Student: The target is a class I SAM-dependent methyltransferase from Pantoea sp. Pa-EAmG, possibly just one domain of it: EGLDGAPEWPALRAMLPDLKDLRVVDLGCGYGWFCRYAQQHGAREVLGIDVSEKMLAQATAMTSSPNIRYQRADLDTLQLDKTYDLAYSSLALHYLSHIEPLFTTLYDALKPGGMLIFSCEHPIYTAPLQQQWIVDDQQQR

The starting design is a 64-residue minibinder: MKYKLIIVAIRKSEDDGELSATFRMRDDDGEIEEVELSFDASLDNDTGKAIMKAVFDEVNFELD

Modelled complex:
């Protein structure tokens, strides 16, 4: 459920800096689970970005803190008008067609001493094993 | 060797725009490896783009 249901979360959490008083941006924030986590752990300001209007509507409905904002944006063309102590993205960046402009934008938006943390999972890691599984589902093994 | 999950933490230095990247990679057996690399990205956008592409290409290579 939320972050605790994500297998990558324990490893991501271990790499996080102290969030107290930080300005944070969450790229591909979905329902805002990390945004709320960061605020609960002392972040001064959190911006959650996702392309999905439906996800952000749910994130907004689940969020009561005035320190968290949500913004619909396509990461392929993202512009940031503030600097951040932490940029965070869990399993969202491997969907992009052109990653270099985003990383350039993030480099410019990170404060001195700032950090970008992101995670990627190999989409094919389970595919060879899933191939047998998919055949069984389709053909009634 | 394949990695199931890669997490990257990129830190911008306080002084000169140098980047460091720490990779934490979990393999098929659940073992974690950690690697840290440093880059000079203070010069311009083209240098920053090249460094970021190299980091992303390394992630793709290690996931392969």
């Amino acid at each position: 459920e939320g972050l605790d249901g994500a297998p990558e979360w324990p490893a991501l959490r271990a790499m996080l800096p102290d969030l107290k008083d930080l300005r944070v941006v969450d790229l591909g924030c979905g329902y805002g689970w990390f945004c709320r986590y960061a605020q609960q752990h002392g972040a001064r300001e959190v911006l959650g970005i996702d392309v999905s209007e439906k996800m952000l509507a749910q994130a907004t409905a689940m969020t009561s803190s005035p320190n968290i904002r949500y913004q619909r944006a396509d990461l392929d063309t993202l512009q940031l008008d503030k600097t951040y102590d932490l940029a965070y993205s869990s399993l969202a960046l491997h969907y992009l067609s052109h990653i270099e402009p985003l990383f350039t934008t993030l480099y410019d938006a990170l404060k001195p001493g700032g950090m970008l943390i992101f995670s990627c999972e190999h989409p094919i890691y389970t595919a060879p094993l899933q191939q047998q599984w998919i055949v069984d589902d389709q053909q009634q093994r | 060797m394949k990695y199931k999950l890669i997490i990257v933490a990129i830190r911008k230095s306080e002084d000169d725009g140098e980047l460091s990247a720490t990779f934490r990679m979990r393999d098929d057996d659940g073992e974690i490896e950690e690697v840290e690399l440093s880059f000079d990205a203070s010069l311009d956008n083209d240098t920053g783009k090249a460094i970021m592409k190299a980091v992303f290409d390394e992630v793709n290579f290690e996931l392969d």

Where do they meet?

Tutor: The binder's first strand pairs, backbone to backbone, with the target's stretch from Gly113 to His122. Its first two strands also touch target Met15, while its helix lies against the target helix around Phe103. Every structure and effect on binding here is computed by a predictive model, and none is measured.

Student: Binder Thr47, at the start of the helix, has no lasting target contact. If you tried threonine 47 to proline, what would you anticipate for binding?

Tutor: A predicted improvement, so this candidate becomes the reference, the design that swaps are made on and judged against until another beats it. Pro47 rests on target Thr104 and Tyr107, the pose shifts, and the backbone of binder Gly48 hydrogen-bonds to target Thr104. Proline's rigid ring often suits a helix's first turn, and may seat this one against the target.

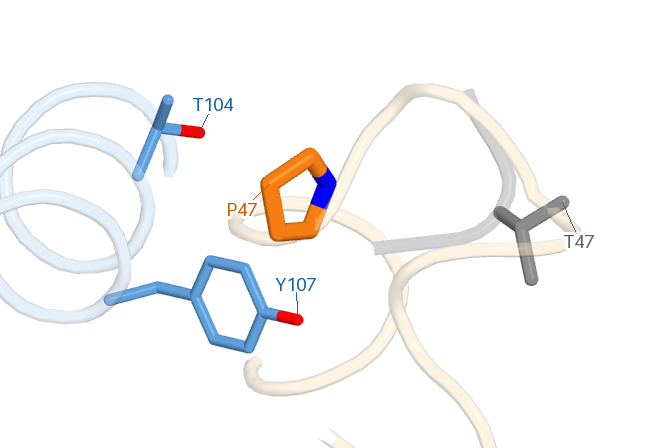
Threonine 47 to proline near target Thr104 and Tyr107, with the old binder laid onto the new pose, the old side chain gray, the new one orange and target residues blue. The close-ups each come from a single predicted structure, whose polar contacts are dashed; some don't hold up in repeat predictions, and the text doesn't count them.

Student: Binder Leu5 lies against target Glu8. Is binding impaired by leucine 5 to lysine?

Tutor: No, it's predicted to be preserved, and the reference stands. Lys5 forms a salt bridge with that glutamate in a shifted pose. The attraction may only repay the cost of taking water away from the charges.

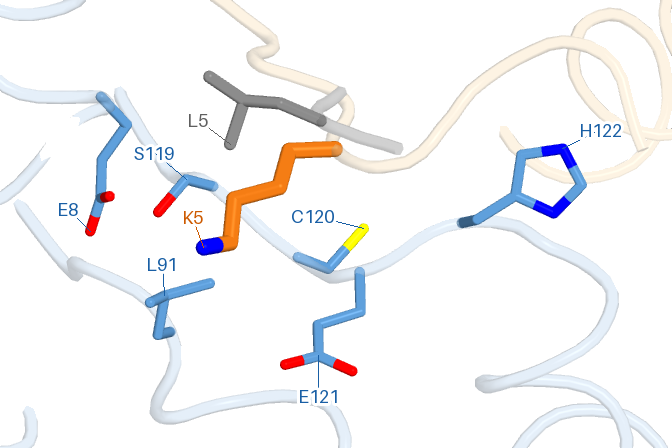
Leucine 5 to lysine, with target residues including Glu8 and Cys120.

Student: Binder Val8 pairs with target Phe118, Glu14 grazes target Pro112 and Gly113, and Met52 meets target Ile99, Glu100 and Phe103. Does a candidate with valine 8 to phenylalanine, glutamate 14 to leucine and methionine 52 to lysine retain less affinity than the reference?

Tutor: Yes, it's predicted to retain less. Phe8 keeps the old contacts, Leu14 settles on that target loop, and Lys52 adds a salt bridge to target Glu100. Crowding at position 8, or a charge beside nonpolar residues at 52, could be responsible, but neither is isolated.

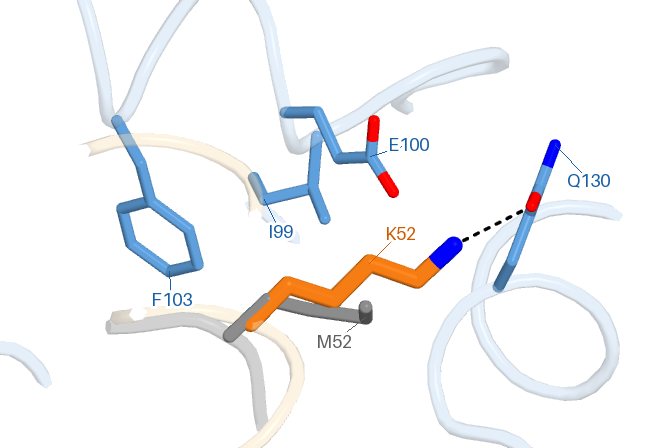
Methionine 52 to lysine beside target Ile99, Glu100 and Phe103.

Student: After glutamate 14 to histidine, at that same light contact with target Pro112 and Gly113, does the binder bind more or less avidly?

Tutor: Apparently neither; modelled binding looks unchanged. His14 sits more firmly on both residues, which suggests that covering this loop is worth little.

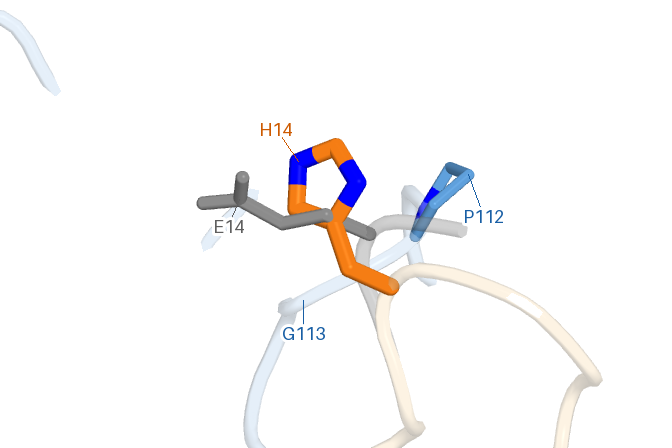
Glutamate 14 to histidine beside target Pro112 and Gly113.

Student: Binder Met52 lies on the target helix, Val55 touches target Phe118, and Phe61 has no regular partner. What would you expect from methionine 52 to tyrosine, valine 55 to isoleucine and phenylalanine 61 to leucine?

Tutor: Essentially no change in predicted binding. Tyr52 adds hydrogen bonds to the backbone of target Leu129 and Gln130, Ile55 also reaches target Phe103, and Leu61 stays unengaged. These swaps may each be neutral, or may offset one another.

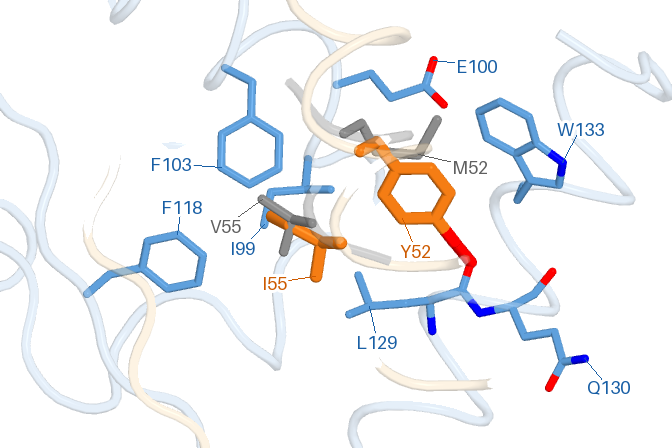
Methionine 52 to tyrosine and valine 55 to isoleucine, with target residues including Phe103, Phe118 and Leu129.

Student: Binder Lys12 lies against target Tyr107 and Leu110, hydrogen-bonds to their backbones, and pairs with target Gly113 and Gly114. Ile51 touches target Phe103, and Leu63 has no settled contact. Is binding impaired by lysine 12 to glutamate, isoleucine 51 to leucine and leucine 63 to methionine?

Tutor: Yes, severely, in the prediction. Glu12 loses those hydrogen bonds and the pose moves, while Leu51 keeps its partner and Met63 has none. Losing the lysine is the likeliest cause, though it isn't isolated: backbone carbonyls at a helix's end welcome a positive group and disfavor a negative one.

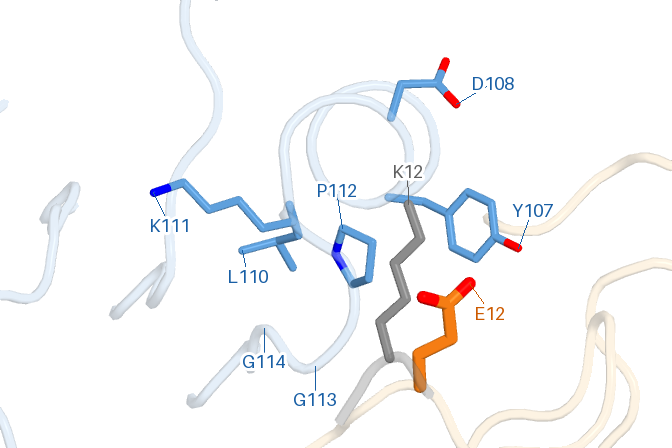
Lysine 12 to glutamate, with target residues including Tyr107, Leu110 and Gly113.

Student: Binder Asp64 just brushes target Val135. Does aspartate 64 to leucine leave less affinity than the reference has?

Tutor: No, predicted affinity is about the same. Leu64 finds no stable partner, perhaps because the chain's end is mobile.

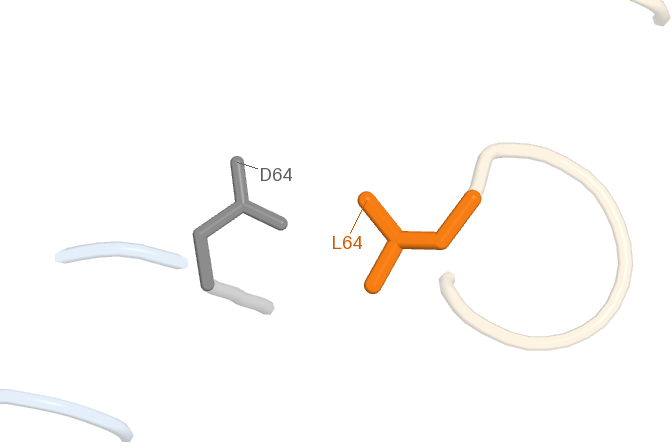
Aspartate 64 to leucine, with the old binder laid onto the new pose.

Student: Binder Ser13 now only skims target Pro112 and Gly113. After serine 13 to threonine, does the binder bind more or less avidly?

Tutor: More avidly, the prediction suggests, and Thr13 joins Pro47 in the reference. It makes no consistent target contact, and binder Gly17 loses its hydrogen bond to target Tyr107, so the contacts don't explain the gain.

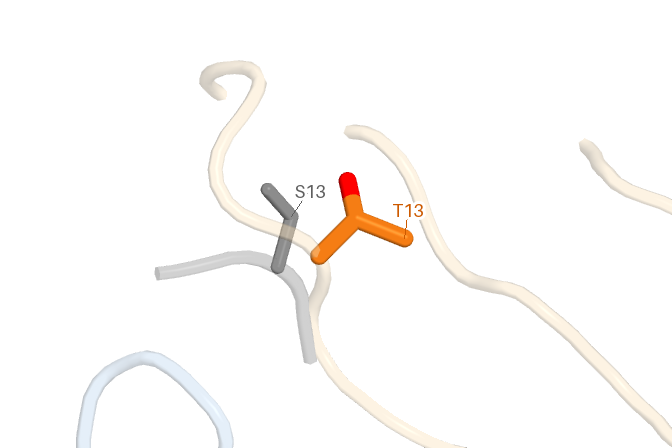
Serine 13 to threonine, with no target residue close enough to draw.

Student: Binder Asp16 sits in a loop without engaging the target. What would you anticipate from aspartate 16 to glutamate?

Tutor: Essentially no change in computed binding. Glu16 keeps the charge and is just as unengaged, so the target probably sees little difference.

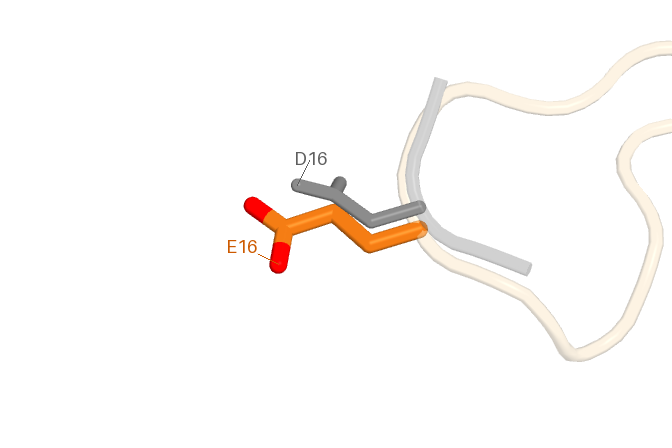
Aspartate 16 to glutamate, with no target residue in drawing range.

Student: Binder Ile6 pairs with target Cys120, Arg11 touches target Gly113 and Met115, and Met52 now reaches target Trp133 as well as the helix. Is binding impaired by isoleucine 6 to glutamine, arginine 11 to glutamate and methionine 52 to tyrosine?

Tutor: Yes, it's predicted to be impaired. Gln6 keeps the backbone pairing, but Glu11 loses target Gly113 and Tyr52 loses target Trp133. The lost packing or the charge reversal might matter, but their effects can't be separated.

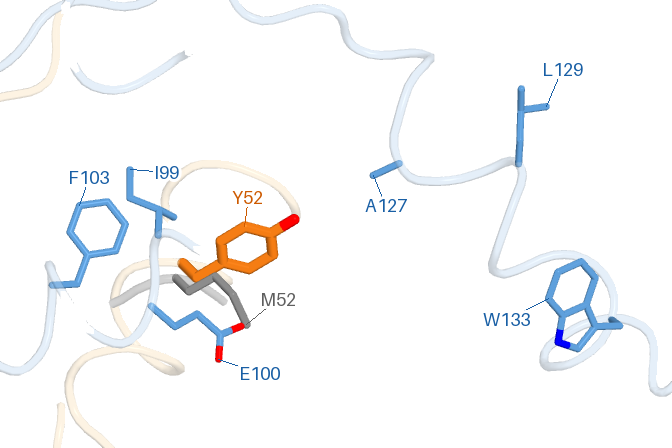
Methionine 52 to tyrosine, with target residues including Ile99, Phe103 and Trp133.

Student: Binder Ile7 nestles among target Ala11, Leu12, Met15 and Ser119, with Met52 and Val55 placed as before. Does a candidate with isoleucine 7 to alanine, methionine 52 to tyrosine and valine 55 to isoleucine retain less affinity?

Tutor: No, it's predicted to hold more, and all three enter the reference. Ala7 only grazes its neighbors, Tyr52 stays on the target helix, and Ile55 spans target Phe103 and Phe118. The pose shifts, bringing binder Leu5 onto target Cys120 and binder Ala9 onto target Met15. A smaller residue at 7 may let the strand settle better. The other two swaps bring no gain in an earlier candidate, but that one also differs elsewhere, so alanine can't take sole credit.

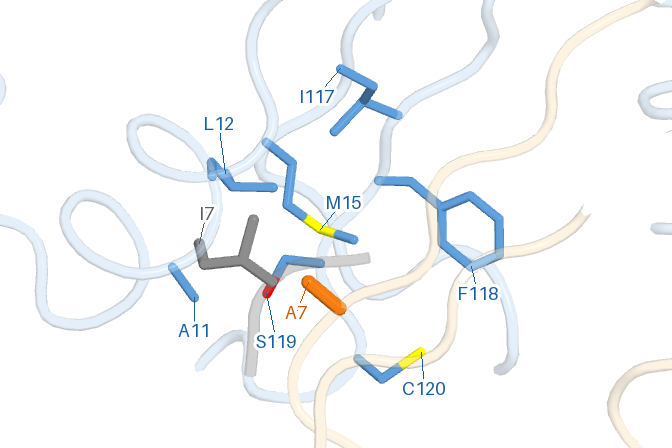
Isoleucine 7 to alanine, with target residues including Ala11, Leu12, Met15 and Ser119.

Student: Binder Leu19, on the second strand, leans on target Tyr107. After leucine 19 to isoleucine, is binding more or less avid?

Tutor: Less avid, it seems from the model. Ile19 still touches that tyrosine, and the shifted pose even adds contacts elsewhere, so the contacts leave this unexplained. Branching nearer the backbone may fit less comfortably.

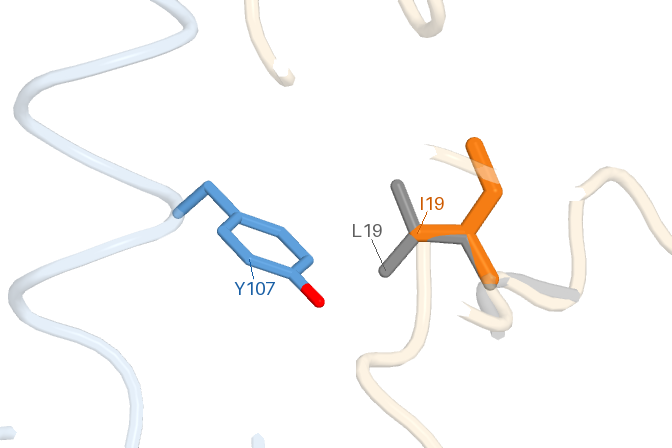
Leucine 19 to isoleucine beside target Tyr107.

Student: Binder Gly17 lightly touches target Tyr107, while Glu33 and Phe61 lack regular partners. If you tried glycine 17 to lysine, glutamate 33 to lysine and phenylalanine 61 to leucine, what would you expect?

Tutor: A decline in predicted binding. The pose moves, and none of the new residues holds on to the target. The loop may need glycine's flexibility, though the contacts single out no cause.

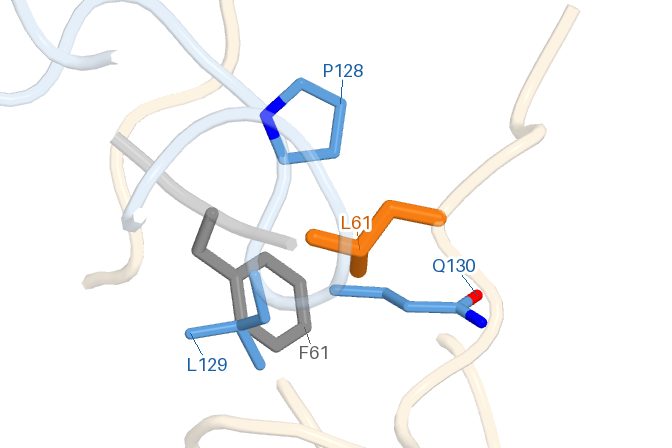
Phenylalanine 61 to leucine near target Pro128, Leu129 and Gln130, with the old binder laid onto the new pose.

Student: The backbone of binder Leu63 hydrogen-bonds to target Gln132. Is binding impaired by leucine 63 to tyrosine?

Tutor: No, modelled binding is preserved. The pose shifts and Tyr63 keeps no lasting contact, so that bond probably contributes little.

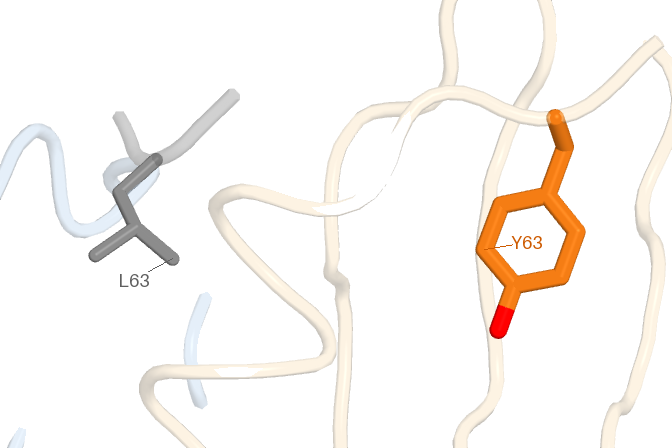
Leucine 63 to tyrosine, with the old binder laid onto the new pose.

Student: Binder Ile6 pairs with target Cys120 and Glu121, Pro47 rests on target Tyr107, and Asp64 skims target Pro128 and Gln132. With isoleucine 6 to lysine, proline 47 to leucine and aspartate 64 to asparagine, is less affinity retained?

Tutor: Yes, far less, by prediction. In a shifted pose, Lys6 loses target Glu121 and Asn64 is unengaged. Leu47 still meets target Tyr107, but binder Ala41 no longer does. Weaker strand pairing and the missing proline could both contribute.

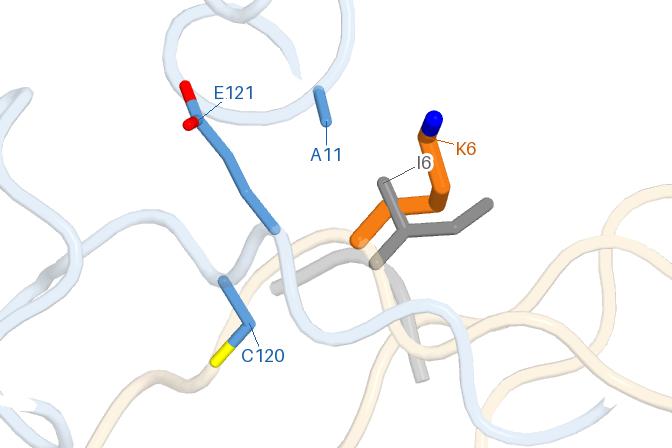
Isoleucine 6 to lysine near target Ala11, Cys120 and Glu121.

Student: After proline 47 to aspartate alone, replacing the ring on target Tyr107, does the binder bind more or less avidly?

Tutor: Much less avidly, the model suggests. Asp47 gives up that packing and sits near the like charge of target Asp108. The pose moves, parting binder Ala41 from target Tyr107 and binder Ile55 from target Phe118. Repulsion probably compounds the loss of the ring.

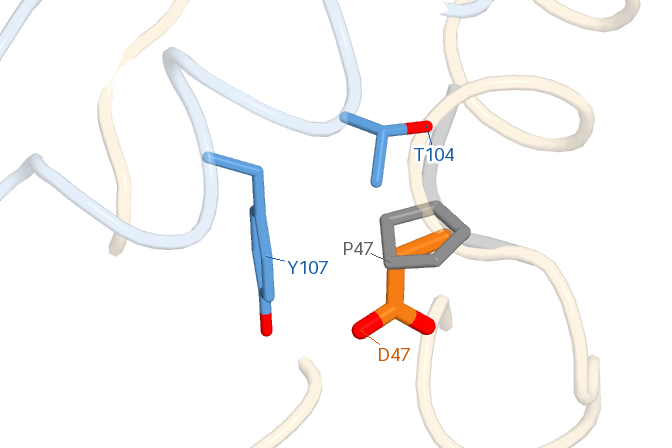
Proline 47 to aspartate near target Thr104 and Tyr107.

Student: Binder Lys2 has no settled contact, Glu14 grazes target Gly113, and Thr22 touches target Met15. What would you anticipate from lysine 2 to valine, glutamate 14 to aspartate and threonine 22 to isoleucine?

Tutor: A predicted decline. The pose shifts, Val2 brushes target Pro123 and Ile124, Asp14 disengages, and Ile22 keeps its partner. These small changes offer no clear explanation.

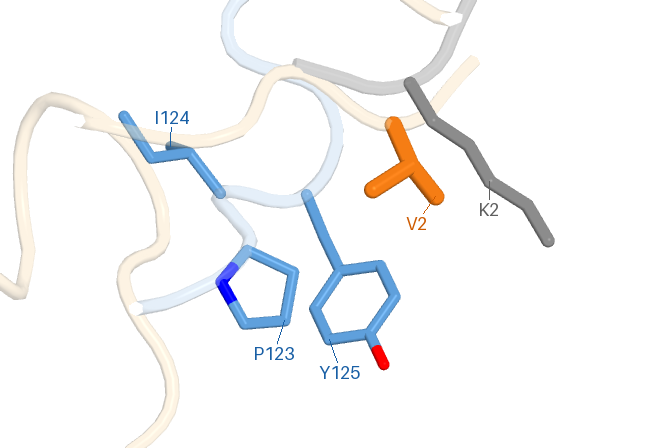
Lysine 2 to valine near target Pro123, Ile124 and Tyr125, with the old binder laid onto the new pose.

Student: Binder Pro47 meets target Tyr107, Phe56 meets target His94, and Phe61 remains unengaged. Is binding impaired by proline 47 to isoleucine, phenylalanine 56 to glutamate and phenylalanine 61 to leucine?

Tutor: Yes, computed binding is impaired. Ile47 keeps its partner in a shifted pose, Glu56 loses its own, and Leu61 just reaches target Ile124. Binder Ala41 leaves target Tyr107, as it does whenever the proline is replaced. That hints that the ring's shape matters, although losing Phe56 may also cost something.

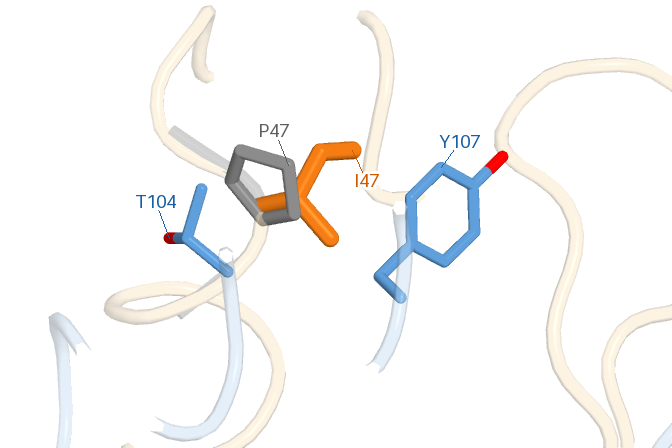
Proline 47 to isoleucine near target Thr104 and Tyr107.

Student: Which design comes out best overall?

Tutor: The one carrying Ala7, Thr13, Pro47, Tyr52 and Ile55. It's predicted to bind far better than the start, with a confidently modelled interface: MKYKLIAVAIRKTEDDGELSATFRMRDDDGEIEEVELSFDASLDNDPGKAIYKAIFDEVNFELD

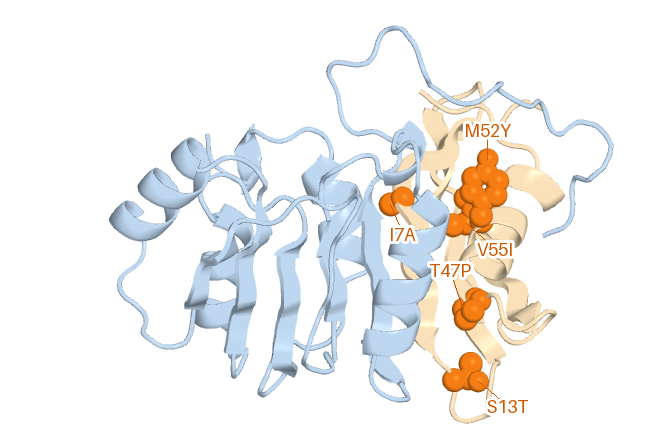
The whole final complex, with the target pale blue, the binder pale orange and the side chains that differ from the start as orange spheres.

Student: So what does this target want from a binder?

Tutor: The predictions favor a strand whose Ile6, Val8 and Ile10 pair with the backbone of target Cys120, Phe118 and Leu116, followed by Lys12 bonding to the backbone of target Tyr107 and Leu110. Against target Tyr107 they favor specific nonpolar shapes, leucine at binder position 19 and proline at 47. They also favor, as a set, a small residue at 7 with Tyr52 and Ile55 covering the nonpolar patch around target Phe103, and they prefer threonine at 13 for reasons the contacts don't reveal.

They disfavor aspartate at binder position 47 and isoleucine at 19. Less certainly, since those swaps come in groups, they disfavor glutamate at 12 or 56 and polar replacements at 6. Extra contacts alone are no guide: a salt bridge at 5 and closer packing at 14 leave predicted binding about where it is.